Fitting a minibinder to a TonB C-terminal domain

How does a binder cover oily side chains while also satisfying the polar backbone beside them? That is the problem posed by this site on a TonB C-terminal domain-containing protein from an unclassified Acidovorax, where leucine-rich loops lie next to strands bearing both nonpolar and charged residues. All structures and binding outcomes here are computed, not measured.

Target: MTDSHVASFRQKEDEQLLQKQVSPPLDAPLSLLEAPLPRYPSFLLNDTSSKARGDVTVSFEIMPSGLVGTVRVLSGTGDDALHKPAIDAVRRWKFAPLLRNGEPARLVLQHTFRMEPERVR

Starting 75-residue minibinder: MLKELSPEERELARDLALQLIYFFHIQEAREEQGEDVDGPYDFRAEVDEDGTVTAYDKDGKERFETNLTVRFLSQ

Each round mutates the incumbent, the best design so far. Residues belong to the binder unless marked as the target's.

Problem 1. Phe24, on the first helix, rests against target Leu37 and Trp93, Phe64 grazes target Arg121, and Gln75 has no steady contact. True or false: Phe24Ser+Phe64Gln+Gln75Tyr is predicted to bind less tightly than the start.

Solution. True, so the start remains the incumbent. No reliable pose emerges, but serine may be too small and polar to cover that hydrophobic patch.

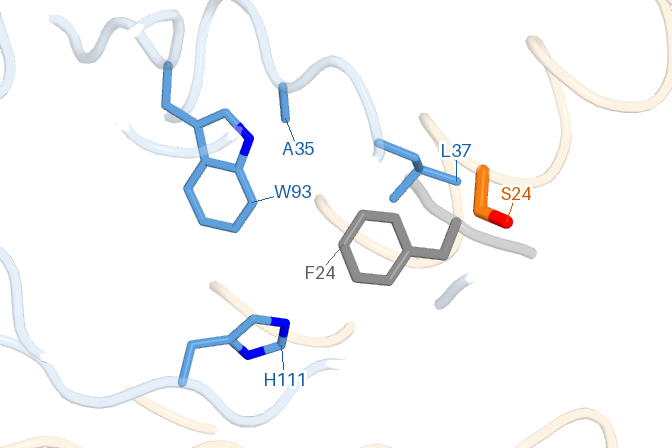
Phe24Ser (old side chain gray, new orange) with target Ala35, Leu37, Trp93 and His111 (blue). Only one of the repeated predictions is pictured each time, with dashes for its possible hydrogen bonds; some don't hold up in repeat predictions, and the text doesn't count them.

Problem 2. Leu16 nestles among target Leu30, Leu32, Phe95 and Leu109, while Phe24 meets target Leu37 and Trp93. How would binding shift with Leu16Ile+Phe24Tyr?

Solution. It is predicted to weaken. In a shifted pose, Ile16 loses target Leu32 and Phe95, and Tyr24 trades target Trp93 for a hydrogen bond to target His111. Glu28 also loses its salt bridge to target Arg119. The new bond apparently cannot repay these losses.

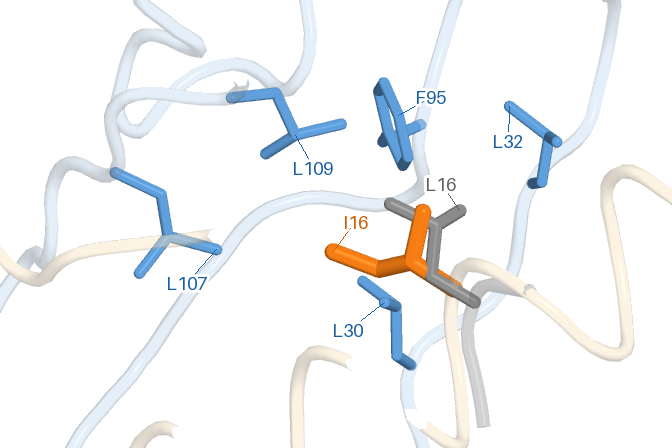
Leu16Ile with target Leu30, Leu32, Phe95 and Leu109.

Problem 3. Leu20 touches target Leu32 and Trp93. On the third strand, Thr66 grazes target His111 and Thr69 pairs backbones with target Gln110. Can you tell how binding shifts, if at all, with Leu20Gln+Thr66Val+Thr69Ile?

Solution. Predicted binding shifts downward, and the pose is uncertain. Placing a polar amide against leucine and tryptophan is a plausible cost.

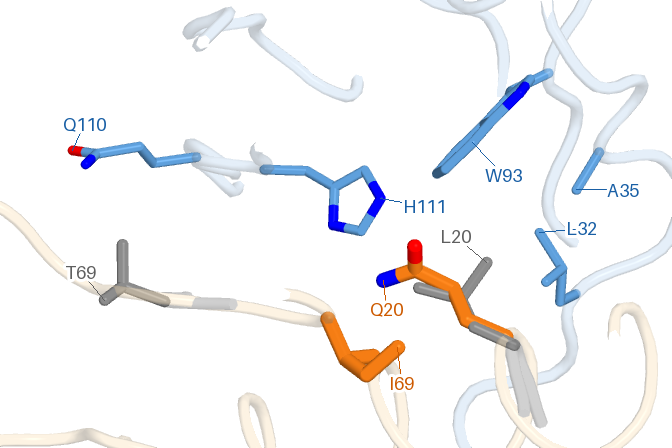
Leu20Gln+Thr69Ile, overlaid on the earlier pose, with target Leu32, Trp93 and Gln110.

Problem 4. Thr66 grazes target His111, and Phe72, further along the strand, contacts target Pro25, Leu26, Arg100 and Leu107. Does the binder attach better after Thr66Val+Phe72Leu?

Solution. Yes, it is predicted to attach better and becomes the incumbent. Leu72 keeps only target Leu107, Val66 still grazes target His111, and Asn67 gains a backbone hydrogen bond to that histidine. Valine's liking for strands may help, although neither mutation is tested alone.

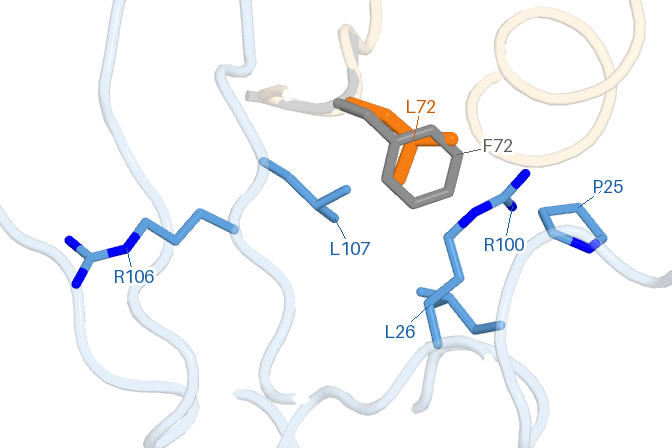
Phe72Leu with target Pro25, Leu26, Arg100 and Leu107.

Problem 5. Helical Glu8 leans on target Pro25, while strand residue Arg63 has no steady contact. True or false: Glu8Trp+Arg63Glu would outperform the incumbent.

Solution. False, it is predicted to underperform. Trp8 keeps the proline contact and Glu63 makes a backbone hydrogen bond to target Arg121, but Leu12 loses target Pro25 and Leu26, and Val70 loses target Leu107. The bulky indole may disturb neighboring packing.

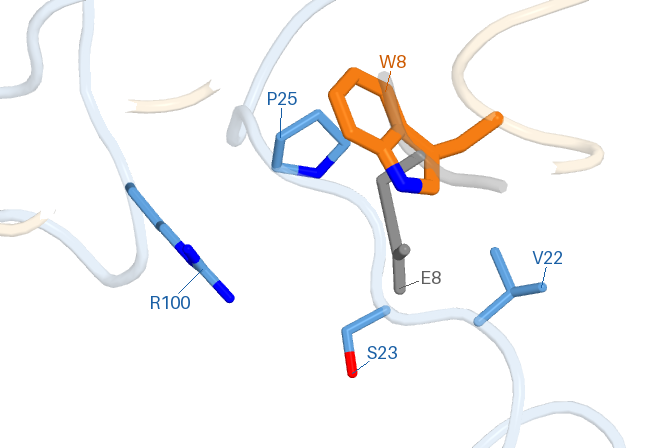
Glu8Trp with target Val22, Ser23, Pro25 and Arg100.

Problem 6. Leu16 occupies its hydrophobic cluster, Gln19 hydrogen-bonds to the backbone of target Leu30 and Leu32, and terminal Gln75 brushes target Glu103 and Pro104. True or false: Leu16Met+Gln19Phe+Gln75Ser is expected to bind less tightly.

Solution. True, far less tightly in the prediction. Met16 exchanges target Leu32 for Trp93, and Ser75 bonds to the backbone of target Pro104. Phe19 lies against target Ser31 and Leu32, but its ring cannot replace glutamine's hydrogen bonds, a likely cost.

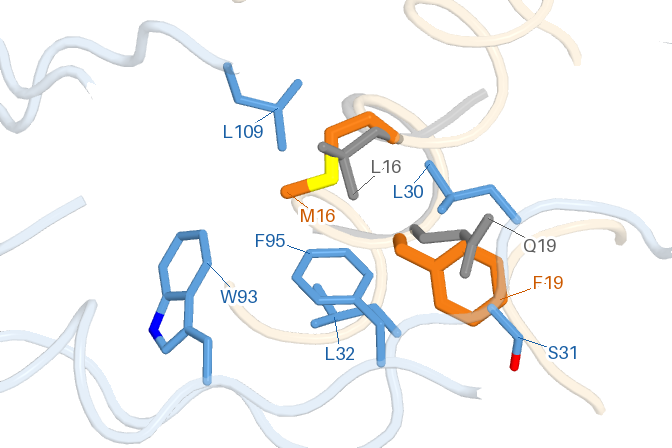
Leu16Met+Gln19Phe with target Leu30, Ser31, Leu32 and Trp93.

Problem 7. On the helix, Glu28 forms a salt bridge with target Arg119, and Gln33 has no steady partner. How would binding shift with Glu28Ala+Gln33Asn?

Solution. It is expected to weaken. Neither new residue holds a target contact, so the lost charge pair is the simplest explanation.

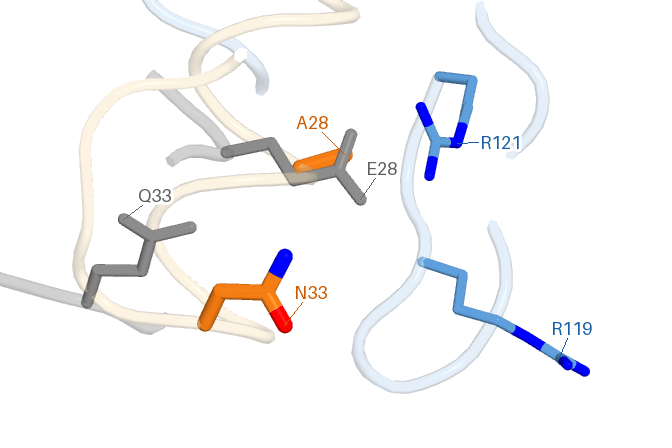
Glu28Ala+Gln33Asn with target Arg119 and Arg121.

Problem 8. Helical Leu12 sits against target Pro25, Leu26 and Leu30, and strand residue Val70 against target Leu107 and Leu109. Which way, if any, does binding move with Leu12Phe+Val70Ile?

Solution. Computed binding moves sharply downward, with no dependable pose. Enlarging both side chains may overcrowd this surface.

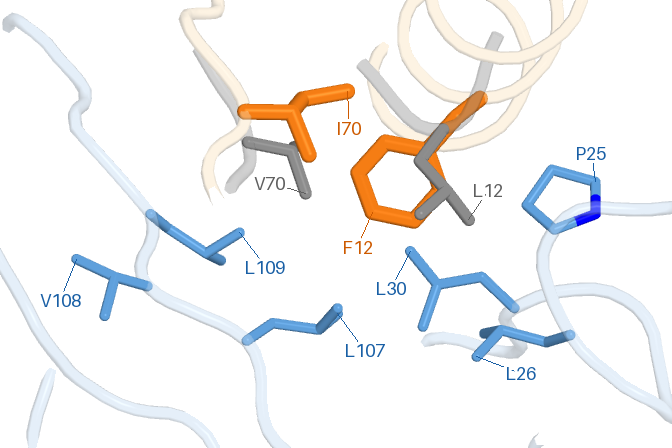
Leu12Phe+Val70Ile, overlaid on the earlier pose, with target Pro25, Leu26, Leu107 and Leu109.

Problem 9. Loop residue Glu4 has no steady contact, and Val70 touches target Leu107 and Leu109. Would you say the binder attaches better after Glu4Asp+Val70Ile?

Solution. Yes, predicted binding improves, and both mutations are kept. Asp4 stays off the target, Ile70 meets the same leucines, and Met1 and Leu2 now reach target Gln110. An extra methyl group may fill space better, which casts suspicion on Leu12Phe in the previous round.

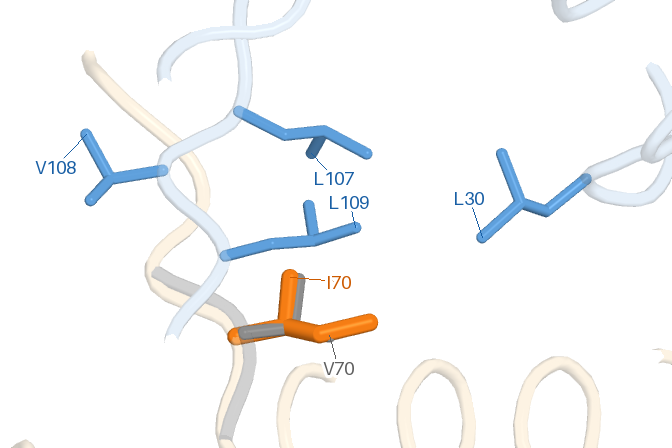
Val70Ile with target Leu30, Leu107, Val108 and Leu109.

Problem 10. Glu11 in the helix, Ala45 in the first strand and Ser74 in the tail all lack steady contacts. True or false: Glu11Lys+Ala45Ile+Ser74Pro would outperform the incumbent.

Solution. True, it is predicted to bind better and takes over. Of the three, only Pro74 reaches the target, brushing its Arg106. Elsewhere, Phe23 gains target Ala35, Gln27 bonds to the backbone of target Leu37, and Arg63 makes a backbone hydrogen bond to target Arg119. The benefit seems indirect.

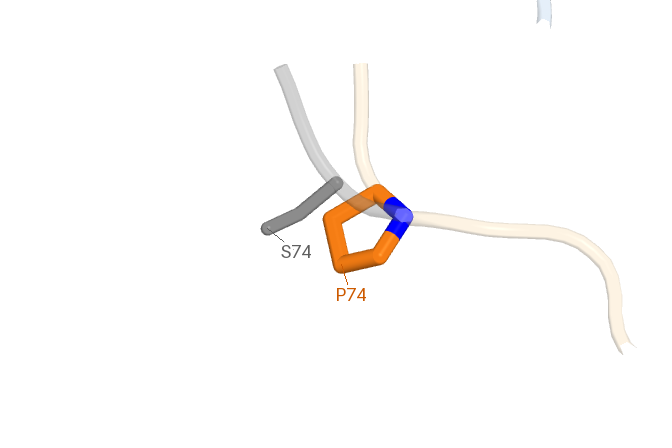
Ser74Pro, with no target residue near enough to draw.

Problem 11. Gln19 bonds to the backbone of target Leu30 and Leu32, and Arg71 pairs backbones with target Val108. True or false: Gln19Leu+Arg71Leu is expected to bind less tightly.

Solution. True, modelled binding is far weaker, and the pose is unresolved. Leucine approximates glutamine's size but lacks its amide, possibly leaving the target loop's backbone unsatisfied. Arg71Leu may contribute too.

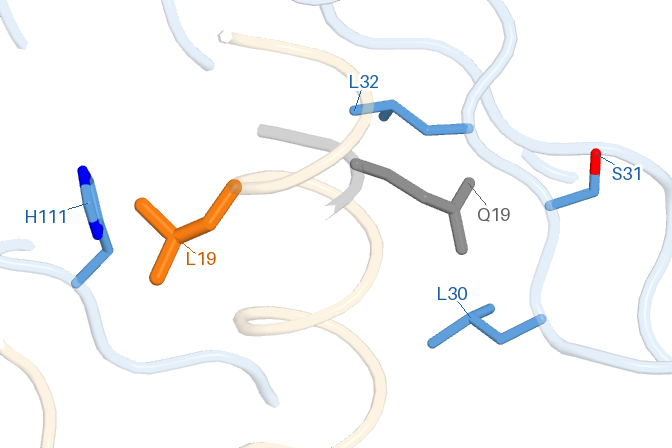
Gln19Leu, overlaid on the earlier pose, with target Leu30, Ser31 and Leu32.

Problem 12. Leu2 and Thr69 both make backbone hydrogen bonds with target Gln110, while loop residue Asp38 has no steady contact. How would binding shift with Leu2Arg+Asp38Val+Thr69Ile?

Solution. It is predicted to stay about level, so the incumbent stands. Ile69 keeps the backbone bond and adds packing against target Gln110, Met1 and Arg2 let go, and Val38 remains unengaged. Gain and loss may cancel.

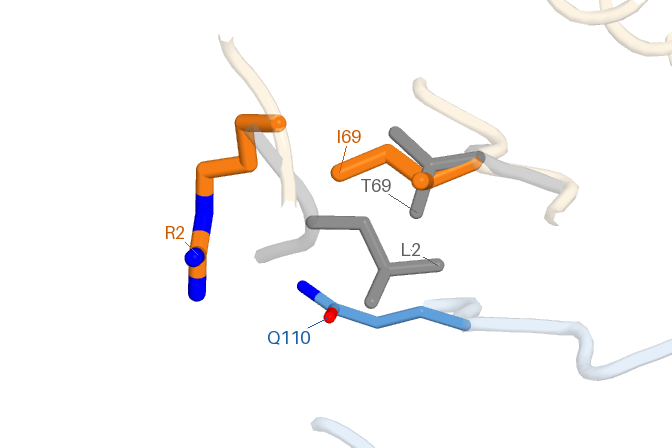
Leu2Arg+Thr69Ile with target Gln110, the old binder overlaid on the new pose.

Problem 13. Met1 rests on target Gln110, and strand residue Leu68 skims target Gln110 and His111. Can you tell how binding responds, if at all, to Met1Gln+Leu68Asn?

Solution. Predicted binding falls. Asn68 touches target Leu109 and hydrogen-bonds to target His111, but Gln1 and Leu2 leave target Gln110, and Phe24 exchanges target Trp93 for His111. The lost packing may outweigh the added bond.

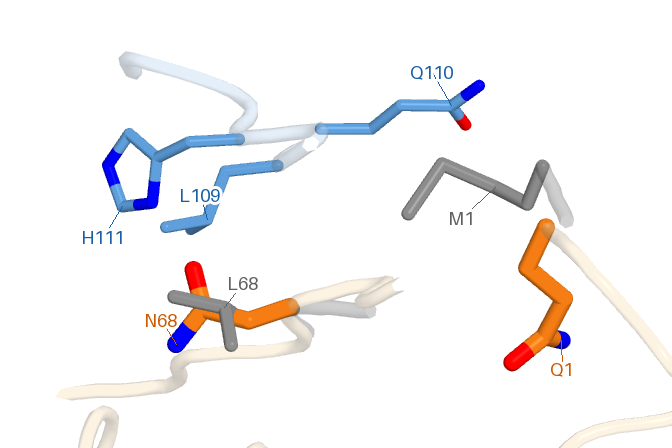
Met1Gln+Leu68Asn with target Leu109, Gln110 and His111, the old binder overlaid on the new pose.

Problem 14. Helical Ala13 has no steady contact, and Thr69 pairs with target Gln110. Does the binder attach better after Ala13Ser+Thr69Ile?

Solution. No, it is predicted to attach less well. Ile69 again lies against target Gln110 as Met1 and Leu2 withdraw. Similar changes gave a tie in round 12, so contacts alone do not explain the drop. Ser13, still off the target, may destabilize the helix.

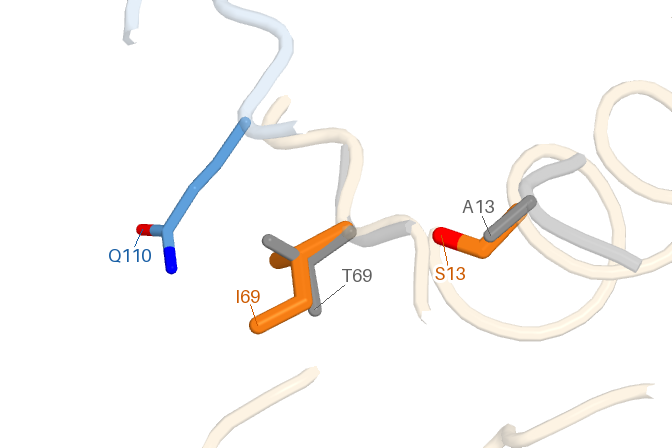
Ala13Ser+Thr69Ile with target Gln110.

Problem 15. Gln19 bonds to the backbone of target Leu30 and Leu32, and Ile70 covers target Leu107 and Leu109. True or false: Gln19Tyr+Ile70Val would outperform the incumbent.

Solution. False, its computed binding is far worse. Tyr19 spreads to target Met1, Val6, Arg10 and Ser31, hydrogen-bonding to the arginine. It keeps the backbone bond to target Leu30 but loses the one to Leu32, while Val70 loses target Leu107 and the binder's first residues release target Gln110. Broader contact apparently cannot replace a close fit.

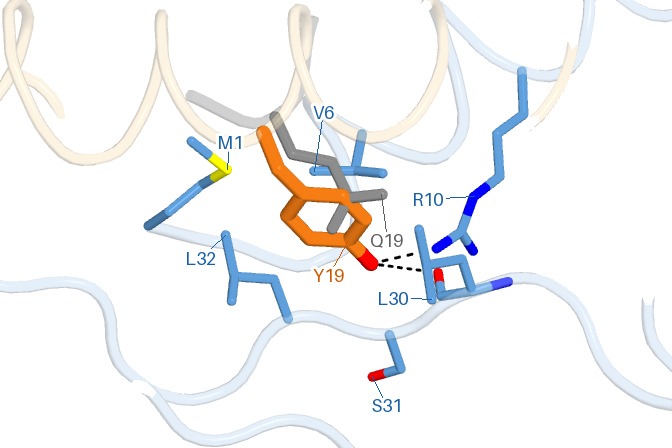
Gln19Tyr with target Arg10, Leu30 and Leu32, the old binder overlaid on the new pose.

Problem 16. Leu16 contacts target Leu30, Leu32, Phe95 and Leu109, and Phe24 contacts target Leu37 and Trp93. True or false: Leu16Trp+Phe24Leu is expected to bind less tightly.

Solution. True, predicted binding drops steeply, leaving no trustworthy pose. Tryptophan may overfill one hollow while leucine underfills the other.

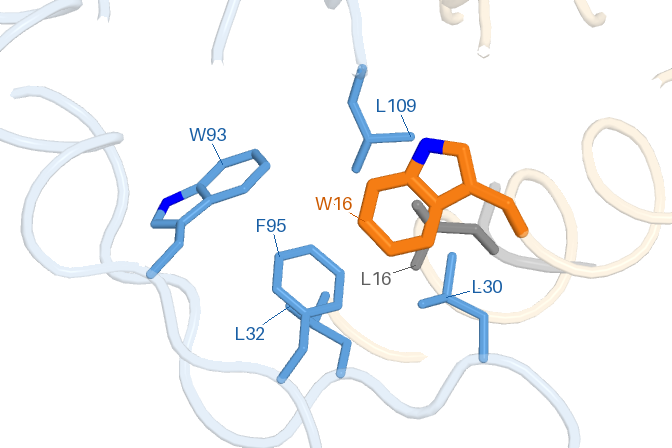
Leu16Trp with target Leu30, Leu32, Trp93, Phe95 and Leu109.

The best design comes from round 10 and carries Glu4Asp+Glu11Lys+Ala45Ile+Thr66Val+Val70Ile+Phe72Leu+Ser74Pro. It is predicted to bind far better than the start, with a confidently modelled interface.

Final design: MLKDLSPEERKLARDLALQLIYFFHIQEAREEQGEDVDGPYDFRIEVDEDGTVTAYDKDGKERFEVNLTIRLLPQ

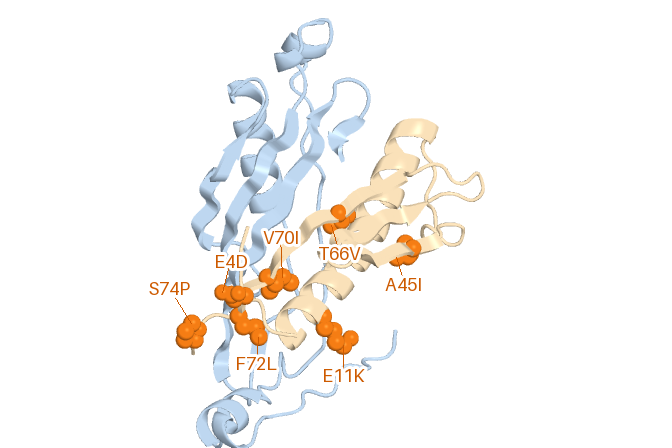
The final complex, target pale blue and binder pale orange, with side chains changed from the start as orange spheres.

What does this target want? The predictions favor a helix presenting Leu12, Leu16, Leu20, Phe23 and Phe24 to the target's hydrophobic loops, with Gln19 and Gln27 bonding to loop backbone and an acidic residue 28 facing target Arg119. Alongside it, residues 69, 71 and 73 pair backbones with target Gln110, Val108 and Arg106, while aliphatic Ile70 and Leu72 cover target Leu107.

Because mutations came in groups, individual preferences remain inferences. Still, the predictions argue against extra bulk at 8, 12 and 16, polar side chains at 20 and 24, and especially replacing Gln19 with a nonpolar or aromatic residue, even one that touches more of the target.